# Tuning a minibinder against a lamin tail domain protein

The target, a lamin tail domain-containing protein from Flavobacteriales: MKIHLIIMLFSLLPTIDTQAQEPQLVIKTIMAKGSISVNEFGNQADWIEIENTSNEAVDLGTDKWYISDNPKRPRKYKLPKMVIAPQQSIIVWCDDEGRVKKEIHANFKLSSSGETIVLSCKKDDEIKVIDSVSYQPSDIDVQMAICRTENGLEYKQLPNK

The starting design, a 93-residue minibinder: MEEALRRKIAAIEAFLAAAEEHGRPKLAAGLRALRDEYRALLERVEAGEPIDPNFPQIPEDDGEPMPEGHSYDEFQDELERREDEFQEAIAEQ

Predicted complex (target, then binder):
Amino acid sequence: MKIHLIIMLFSLLPTIDTQAQEPQLVIKTIMAKGSISVNEFGNQADWIEIENTSNEAVDLGTDKWYISDNPKRPRKYKLPKMVIAPQQSIIVWCDDEGRVKKEIHANFKLSSSGETIVLSCKKDDEIKVIDSVSYQPSDIDVQMAICRTENGLEYKQLPNK
Amino acid sequence: MEEALRRKIAAIEAFLAAAEEHGRPKLAAGLRALRDEYRALLERVEAGEPIDPNFPQIPEDDGEPMPEGHSYDEFQDELERREDEFQEAIAEQ
């Protein structure tokens, strides 16, 4: 009875050994299907929310940080130099524009069929995976998000506003 | 600023030549587009035009092996170093 739940929890947990340290940045929300959010170009696009969960600012210019839709290519999109205040988030549009203007635009789109999203950092000349979220296809067709909650990762339909 | 851009263009051209030689047409097309964007940026810098600090991202690696002596990760490291140099130069203006 519990095997299905255990497998799902294991596949949804971060790949980082949590008994050592809490990660400073996490993938908080993945809007992976049917986004109605409009980017600065006037296009509806999916997005990723990255949250600083710590009590300290994270300077993306000190260490290099990356977001990727391909675990074999963890450095696919380099996040811009910026400071993320404690408990604050940034939004990365997944609209395949691949540059920063007023907003951050990754060079990939999200798959509604499921994939693994990887947040990584280059520390001490080594690429370290800081957070990883795998999601599966869902019956939610509009505003489908994978949300990190106190109970783990949950599939939710976000409001249509 | 100009010198950082020239070094970045040279690195792109070297990697492009390797991609062309090794039969990597998707990577080569992306590298040509990247080269052309940086050449256009260099022309604007040489003309004294104001610079938007945003840069194009490197093209996605298509996963095929590169010739010996050419590593996509080392290429990315080099481009990131040159971008940092350029951004610091812009910030000092």
């Amino acid at each position: 009875m519990k095997i299905h739940l255990i497998i799902m929890l294991f596949s949804l947990l971060p790949t980082i050994d949590t008994q050592a340290q809490e990660p400073q940045l996490v993938i908080k929300t993945i809007m992976a299907k049917g986004s109605i959010s409009v980017n600065e170009f006037g296009n509806q696009a999916d997005w990723i929310e990255i949250e600083n969960t710590s009590n300290e600012a994270v300077d993306l210019g000190t260490d290099k940080w990356y977001i990727s839709d391909n675990p074999k290519r963890p450095r696919k999109y380099k996040l811009p130099k910026m400071v993320i205040a404690p408990q604050q988030s940034i939004i990365v549009w997944c609209d395949d524009e691949g540059r920063v203007k007023k907003e951050i635009h990754a060079n990939f789109k999200l798959s509604s069929s499921g994939e693994t999203i990887v947040l990584s950092c280059k520390k001490d000349d080594e690429i370290k995976v800081i957070d990883s979220v795998s999601y599966q296809p869902s019956d939610i067709d509009v505003q489908m998000a994978i949300c990190r909650t106190e109970n783990g990762l949950e599939y939710k339909q976000l409001p249509n506003k | 600023m100009e010198e950082a851009l020239r070094r970045k263009i040279a690195a792109i051209e070297a990697f492009l030549a390797a991609a062309e030689e090794h039969g990597r047409p998707k990577l080569a097309a992306g590298l040509r587009a990247l080269r052309d964007e940086y050449r256009a940026l260099l022309e604007r810098v040489e003309a004294g035009e104001p610079i938007d600090p945003n840069f194009p991202q490197i093209p996605e690696d298509d996963g095929e092996p590169m010739p010996e002596g050419h590593s996509y990760d080392e290429f990315q490291d080099e481009l990131e170093r040159r971008e940092d140099e350029f951004q610091e130069a812009i910030a000092e203006q």

The site spans strands and loops rich in lysine and arginine. A long binder loop runs past target V100, Y77, K76 and R73, while acidic residues on binder helix 3 pair with target K64, R75, K81 and K122.

All structures and changes in binding here are computed predictions rather than measured results. Each step makes substitutions in the best design so far, called the reference, and they carry forward only if the variant outperforms it.

## Helix 3 and the loop beside target V100

Step 1 combines D77E and E80R on helix 3. D77 forms salt bridges with target R75 and K122, while E80 pairs with target R75 and hydrogen-bonds to target Y66. The variant is far less likely to bind, by the model, and cannot be placed reliably. Reversing a charge amid basic residues probably causes repulsion, although D77E may contribute.

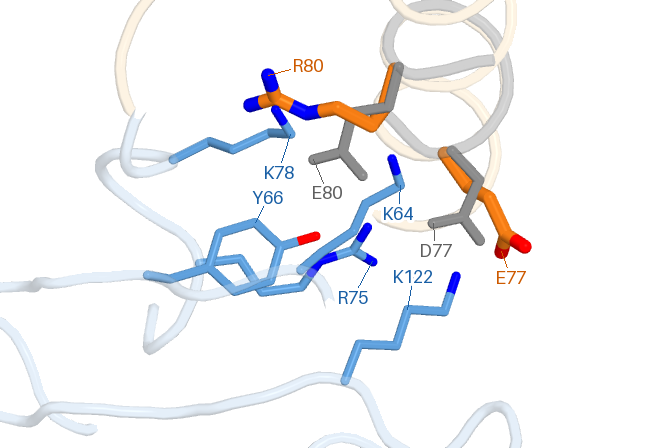
E80R and D77E laid onto the reference pose near target Y66, R75 and K122, with old side chains gray, new ones orange and target residues blue. Dashes in these pictures mark polar contacts in a single prediction; the discussion ignores those that don't recur across predictions.

Step 2 makes P53E and N54H in the loop. P53 has no lasting partner, and N54 rests against target V100, hydrogen-bonding to its backbone. The modelled interaction gets much stronger, and this becomes the reference. E53 forms a salt bridge with target R99 and touches target K101, while H54 bonds backbone to backbone with target V100. Binder F55 and P56 also gain contacts. A complementary charge and a better-seated loop may both help, but their shares cannot be separated.

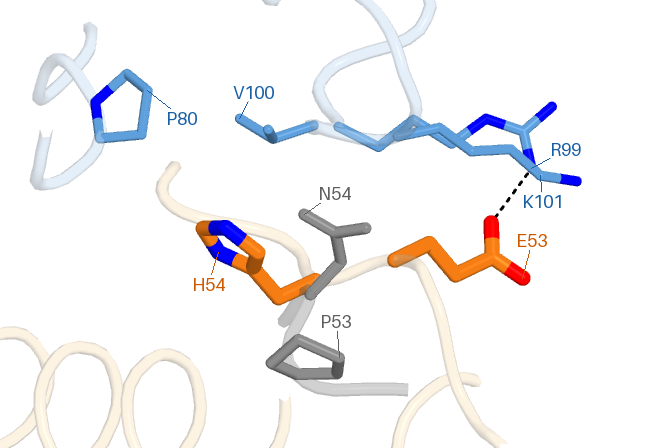
P53E and N54H beside target R99, V100 and K101.

Step 3 pairs F55K with E80V. F55 lies against target R99, and E80 engages target Y66, R75 and K78. The calculation strongly disfavors the pair and finds no dependable arrangement. Plausibly, lysine is repelled by the neighboring arginine, while valine cannot replace glutamate's polar bonds.

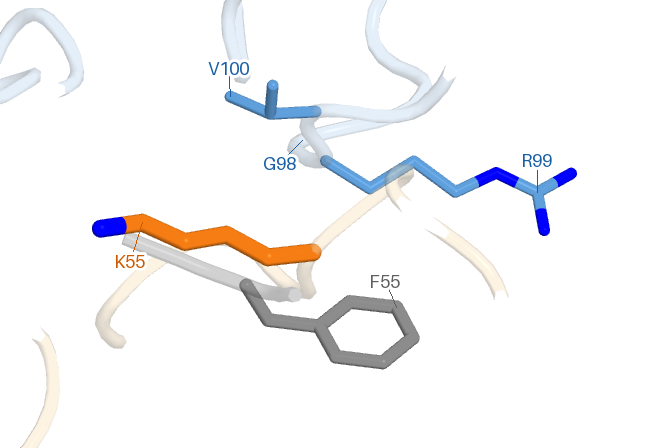
F55K laid onto the reference pose near target G98, R99 and V100.

Step 4 tries H54Q and Q87E. H54 bonds to the backbone of target V100, and Q87, on helix 3, to that of target K81. The variant is predicted to bind much worse. Both new residues still touch these partners, and E87 gains a salt bridge, but both hydrogen bonds disappear. The added charge pairing apparently cannot compensate.

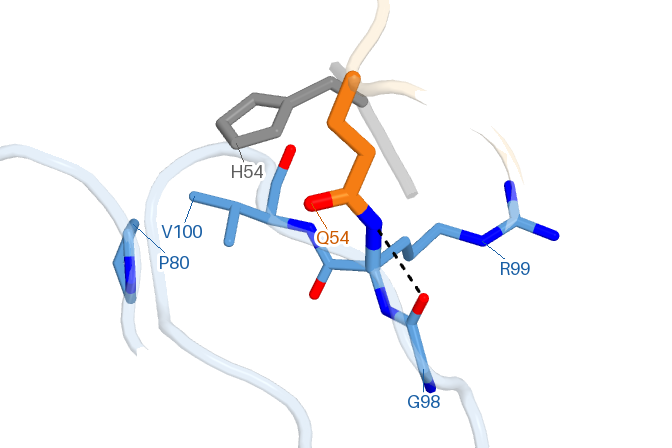
H54Q beside target G98, R99 and V100.

Step 5 introduces D52E and Q76R. D52 touches target K101, and Q76 hydrogen-bonds to the backbone of target R75. The change is predicted to be highly deleterious. Binder R76 keeps that bond but brings positive charge close to the target arginine, while E52 loses its contact and E53 its salt bridge. Repulsion and a disturbed loop are both possible causes.

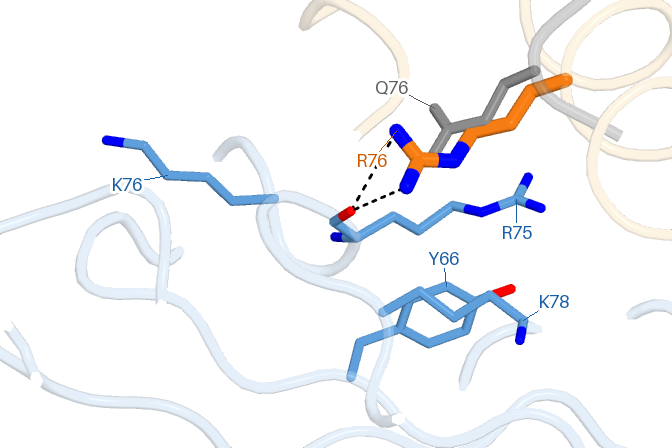
Q76R near target Y66, R75, K76 and K78.

Step 6 makes M66I and D84H. Binder M66 has no regular target contact, whereas D84 forms salt bridges with target K64 and K78. Binding becomes far less likely in the model, with no trustworthy placement. Removing an acid from between lysines is a likely cause, though M66I cannot be excluded.

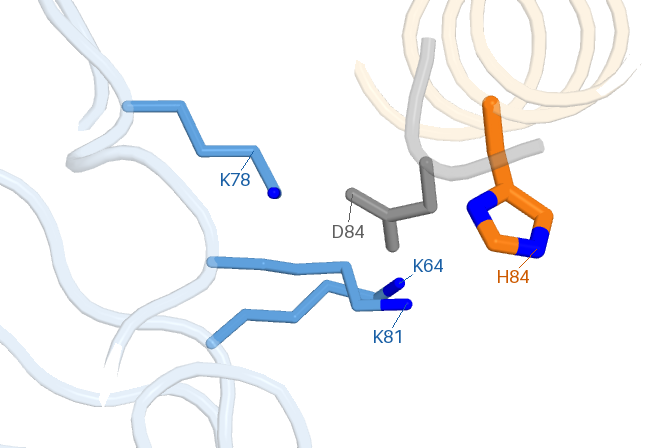
D84H with target K64, K78 and K81.

## Along the loop, from target R99 to R73

Step 7 tests H54K and Q87D, replacing residues that bond to the target backbone at V100 and K81, respectively. The modelled interaction gets much weaker. K54 turns to target D96 and E97, and D87 has no stable partner. Lysine's new salt bridge with target D96 may draw the loop out of position.

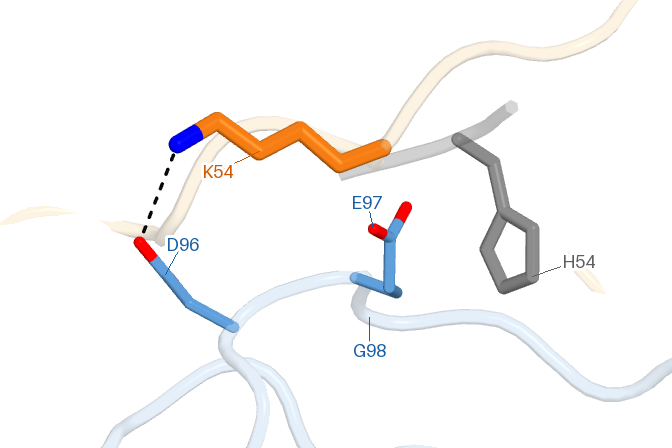
H54K near target D96, E97 and G98, with the old binder laid onto the new pose.

Step 8 combines P56A and E60I. P56 nestles among target Y77, R99 and V100, and E60 touches target R73. This variant is predicted to bind worse. A56 trades that packing for a backbone hydrogen bond with target G98, and I60 only grazes target R73. Losing proline's rigid ring, or an acid near basic residues, could explain the decline.

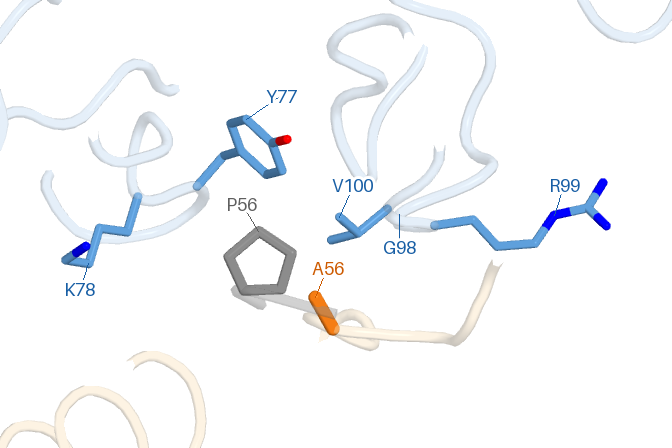
P56A among target Y77, G98, R99 and V100.

Step 9 brings F55L and Q87M. F55 leans on target R99, and Q87 bonds to the backbone of target K81. The pair is heavily disfavored by the calculation. L55 just brushes target G98, M87 holds no contact, and E53 and H54 lose their polar bonds. A flat aromatic ring may suit arginine better than branched leucine does, and methionine lacks glutamine's amide.

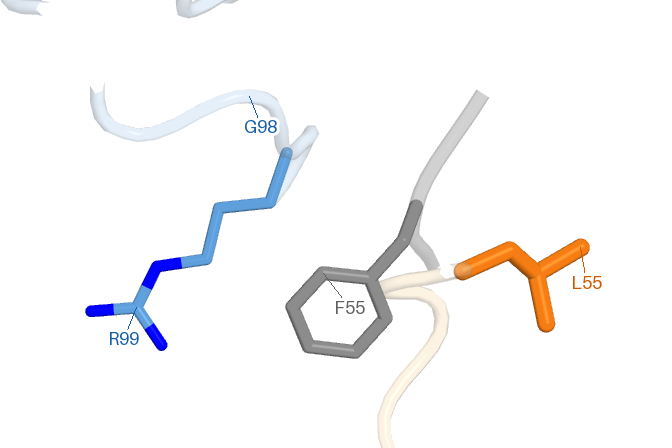
F55L beside target G98 and R99.

Step 10 makes E60Y and E88Q. E60 contacts target R73, and E88 pairs with target K81. The modelled interaction weakens. Neither new residue keeps a partner, and the binder shifts, separating E53 from target R99. Removing both acids probably reduces attraction to this positive surface.

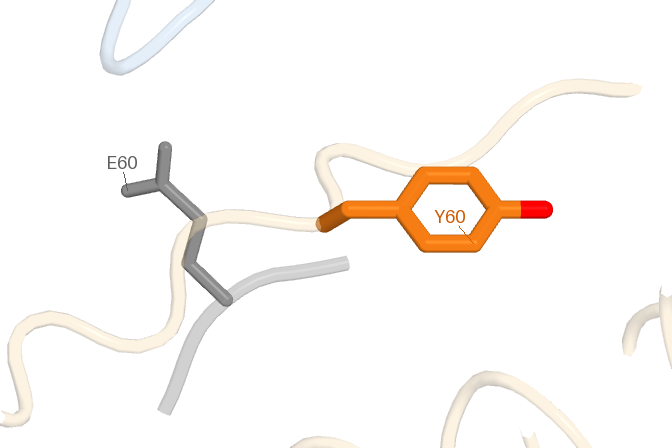
E60Y, with the old binder laid onto the new pose and no target residue near enough to draw.

Step 11 joins H54Q to M66F. H54 holds the backbone of target V100, while M66 has no consistent partner. The variant is less likely to bind, by the model. Q54 hydrogen-bonds to target R99 instead, E53 and F55 lose their interactions with that arginine, and F66 finds no partner. As in step 4, glutamine accompanies loss of the backbone bond, suggesting that histidine supports the loop's shape.

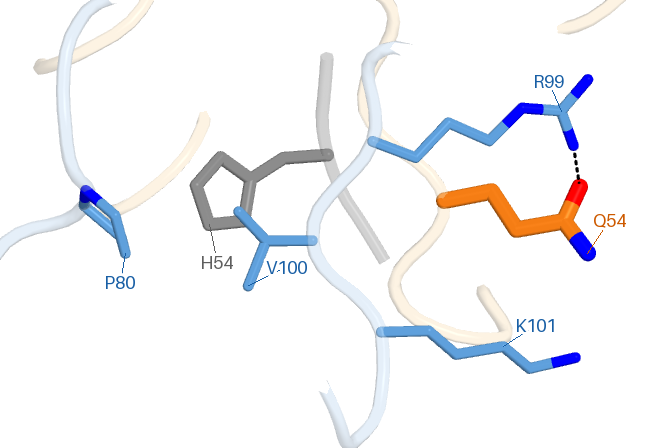
H54Q near target R99, V100 and K101.

## Around target R75 and the R99–K101 stretch

Step 12 tries F55S and D77E. F55 sits against target R99, and D77 bridges target R75 and K122. Much worse binding is predicted. S55 scarcely reaches target G98. E77 keeps its salt bridges, but binder E80 loses its own with target R75. The missing ring may matter, and the longer acid may disturb its neighbor.

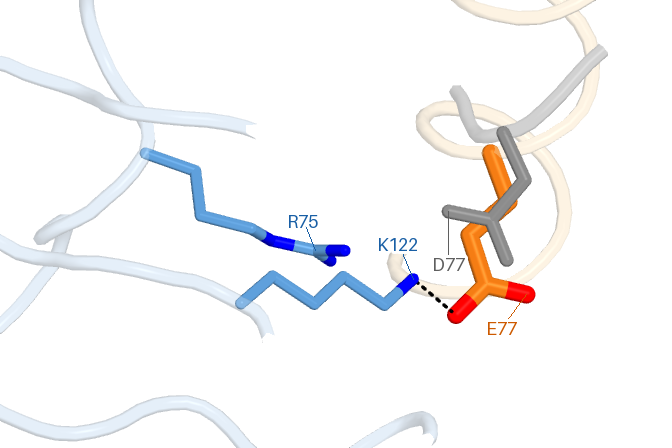
D77E with target R75 and K122.

Step 13 pairs D52E with M66I. D52 rests on target K101, and M66 lacks a persistent contact. Though conservative, the substitutions are predicted to be strongly deleterious. E52 only skims the lysine, I66 remains unengaged, and E53 and H54 lose their bonds to target R99 and V100. Those losses also accompany D52E in step 5, hinting that the extra length unsettles the loop.

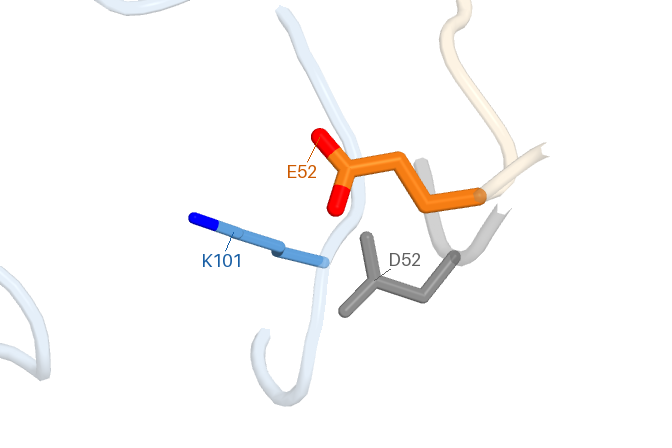
D52E beside target K101.

Step 14 makes E53Q and M66S. E53 pairs with target R99 and touches target K101, while M66 has no fixed partner. The modelled interaction becomes far weaker. Q53 makes only glancing contact, S66 has no lasting one, and the binder shifts, taking H54 off target V100. The charge at position 53 probably helps anchor the loop, though its effect is not isolated.

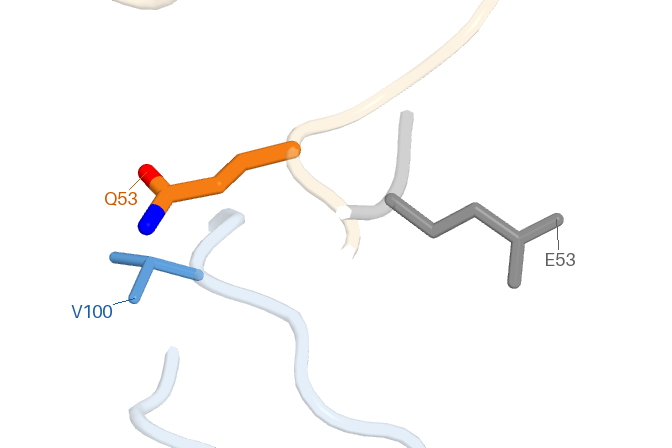
E53Q near target V100, with the old binder laid onto the new pose.

## Helices 1 and 2 and the contact loop

Step 15 introduces I9L and A18K on helix 1, where neither original residue regularly touches the target. The variant is predicted to bind better and becomes the reference. L9 and K18 also stay off the interface, while binder E60 gains a hydrogen bond to target N70 and a salt bridge with target K76. The effect may be indirect, and the contacts do not reveal how it arises.

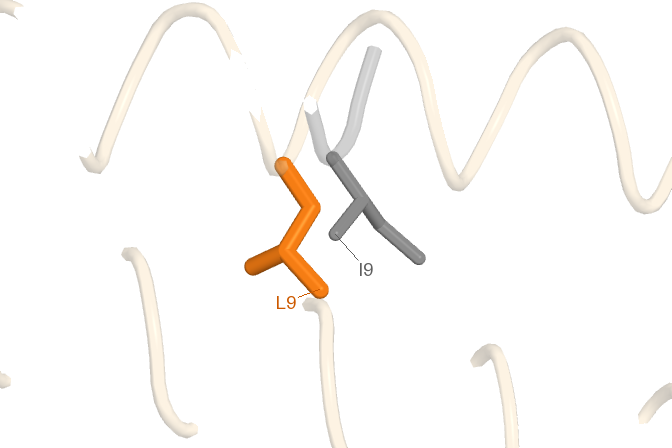
I9L, with no target residue near enough to draw.

Step 16 combines L27Q on helix 2 with F55N. L27 has no stable target contact, and F55 lies against target R99. The calculation disfavors this by a wide margin. Q27 gains no partner, while N55 hydrogen-bonds to target K78 as the binder shifts and E53 and H54 lose their bonds. This again suggests a role for the aromatic ring, although every F55 replacement comes with a second substitution.

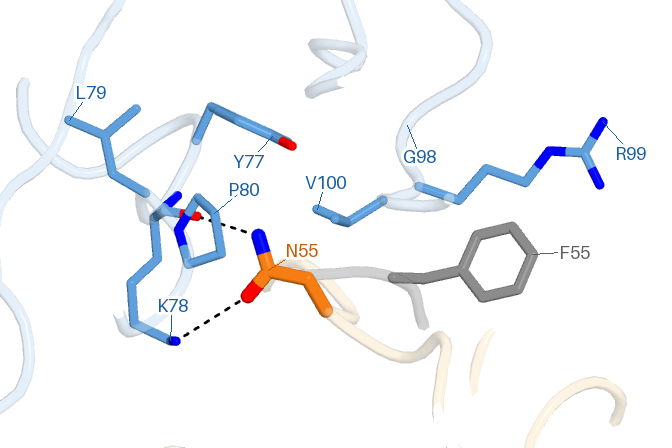
F55N among target K78, P80, R99 and V100.

## The whole interface

The best design comes from step 15. It carries I9L, A18K, P53E and N54H and is predicted to bind much better than the start: MEEALRRKLAAIEAFLAKAEEHGRPKLAAGLRALRDEYRALLERVEAGEPIDEHFPQIPEDDGEPMPEGHSYDEFQDELERREDEFQEAIAEQ

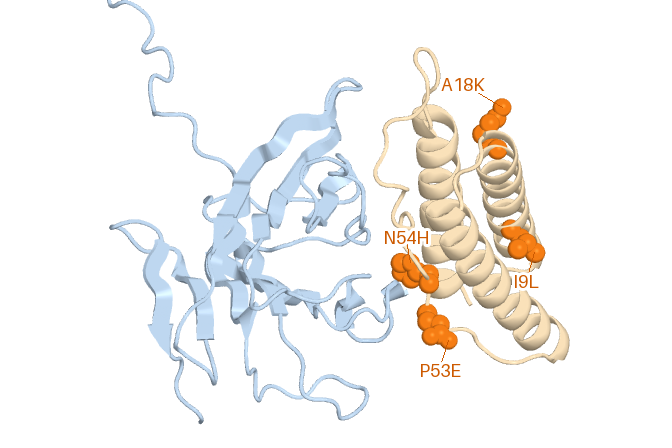
The final complex, with the target pale blue, the binder pale orange and side chains that differ from the start as orange spheres.

The predictions favor an acidic helix face: binder D73, D77 and E80 around target R75, D84 between target K64 and K78, and E88 beside target K81. Neutral Q87 adds a hydrogen bond to the target backbone.

In the loop, they favor short, acidic D52 at target K101, negative E53 and aromatic F55 at target R99, and H54 bonded backbone to backbone with target V100. Rigid P56 fits against target Y77, and acidic E60 reaches target N70 and K76.

Because substitutions come in pairs, these individual preferences remain inferences. The calculations argue against removing interface acids, adding positive charge near target R75, or replacing the rings at binder positions 54 to 56. Even lengthening binder D52 or D77 to glutamate appears only in disfavored variants, so this target seems to need acids with the proper reach as well as the proper charge.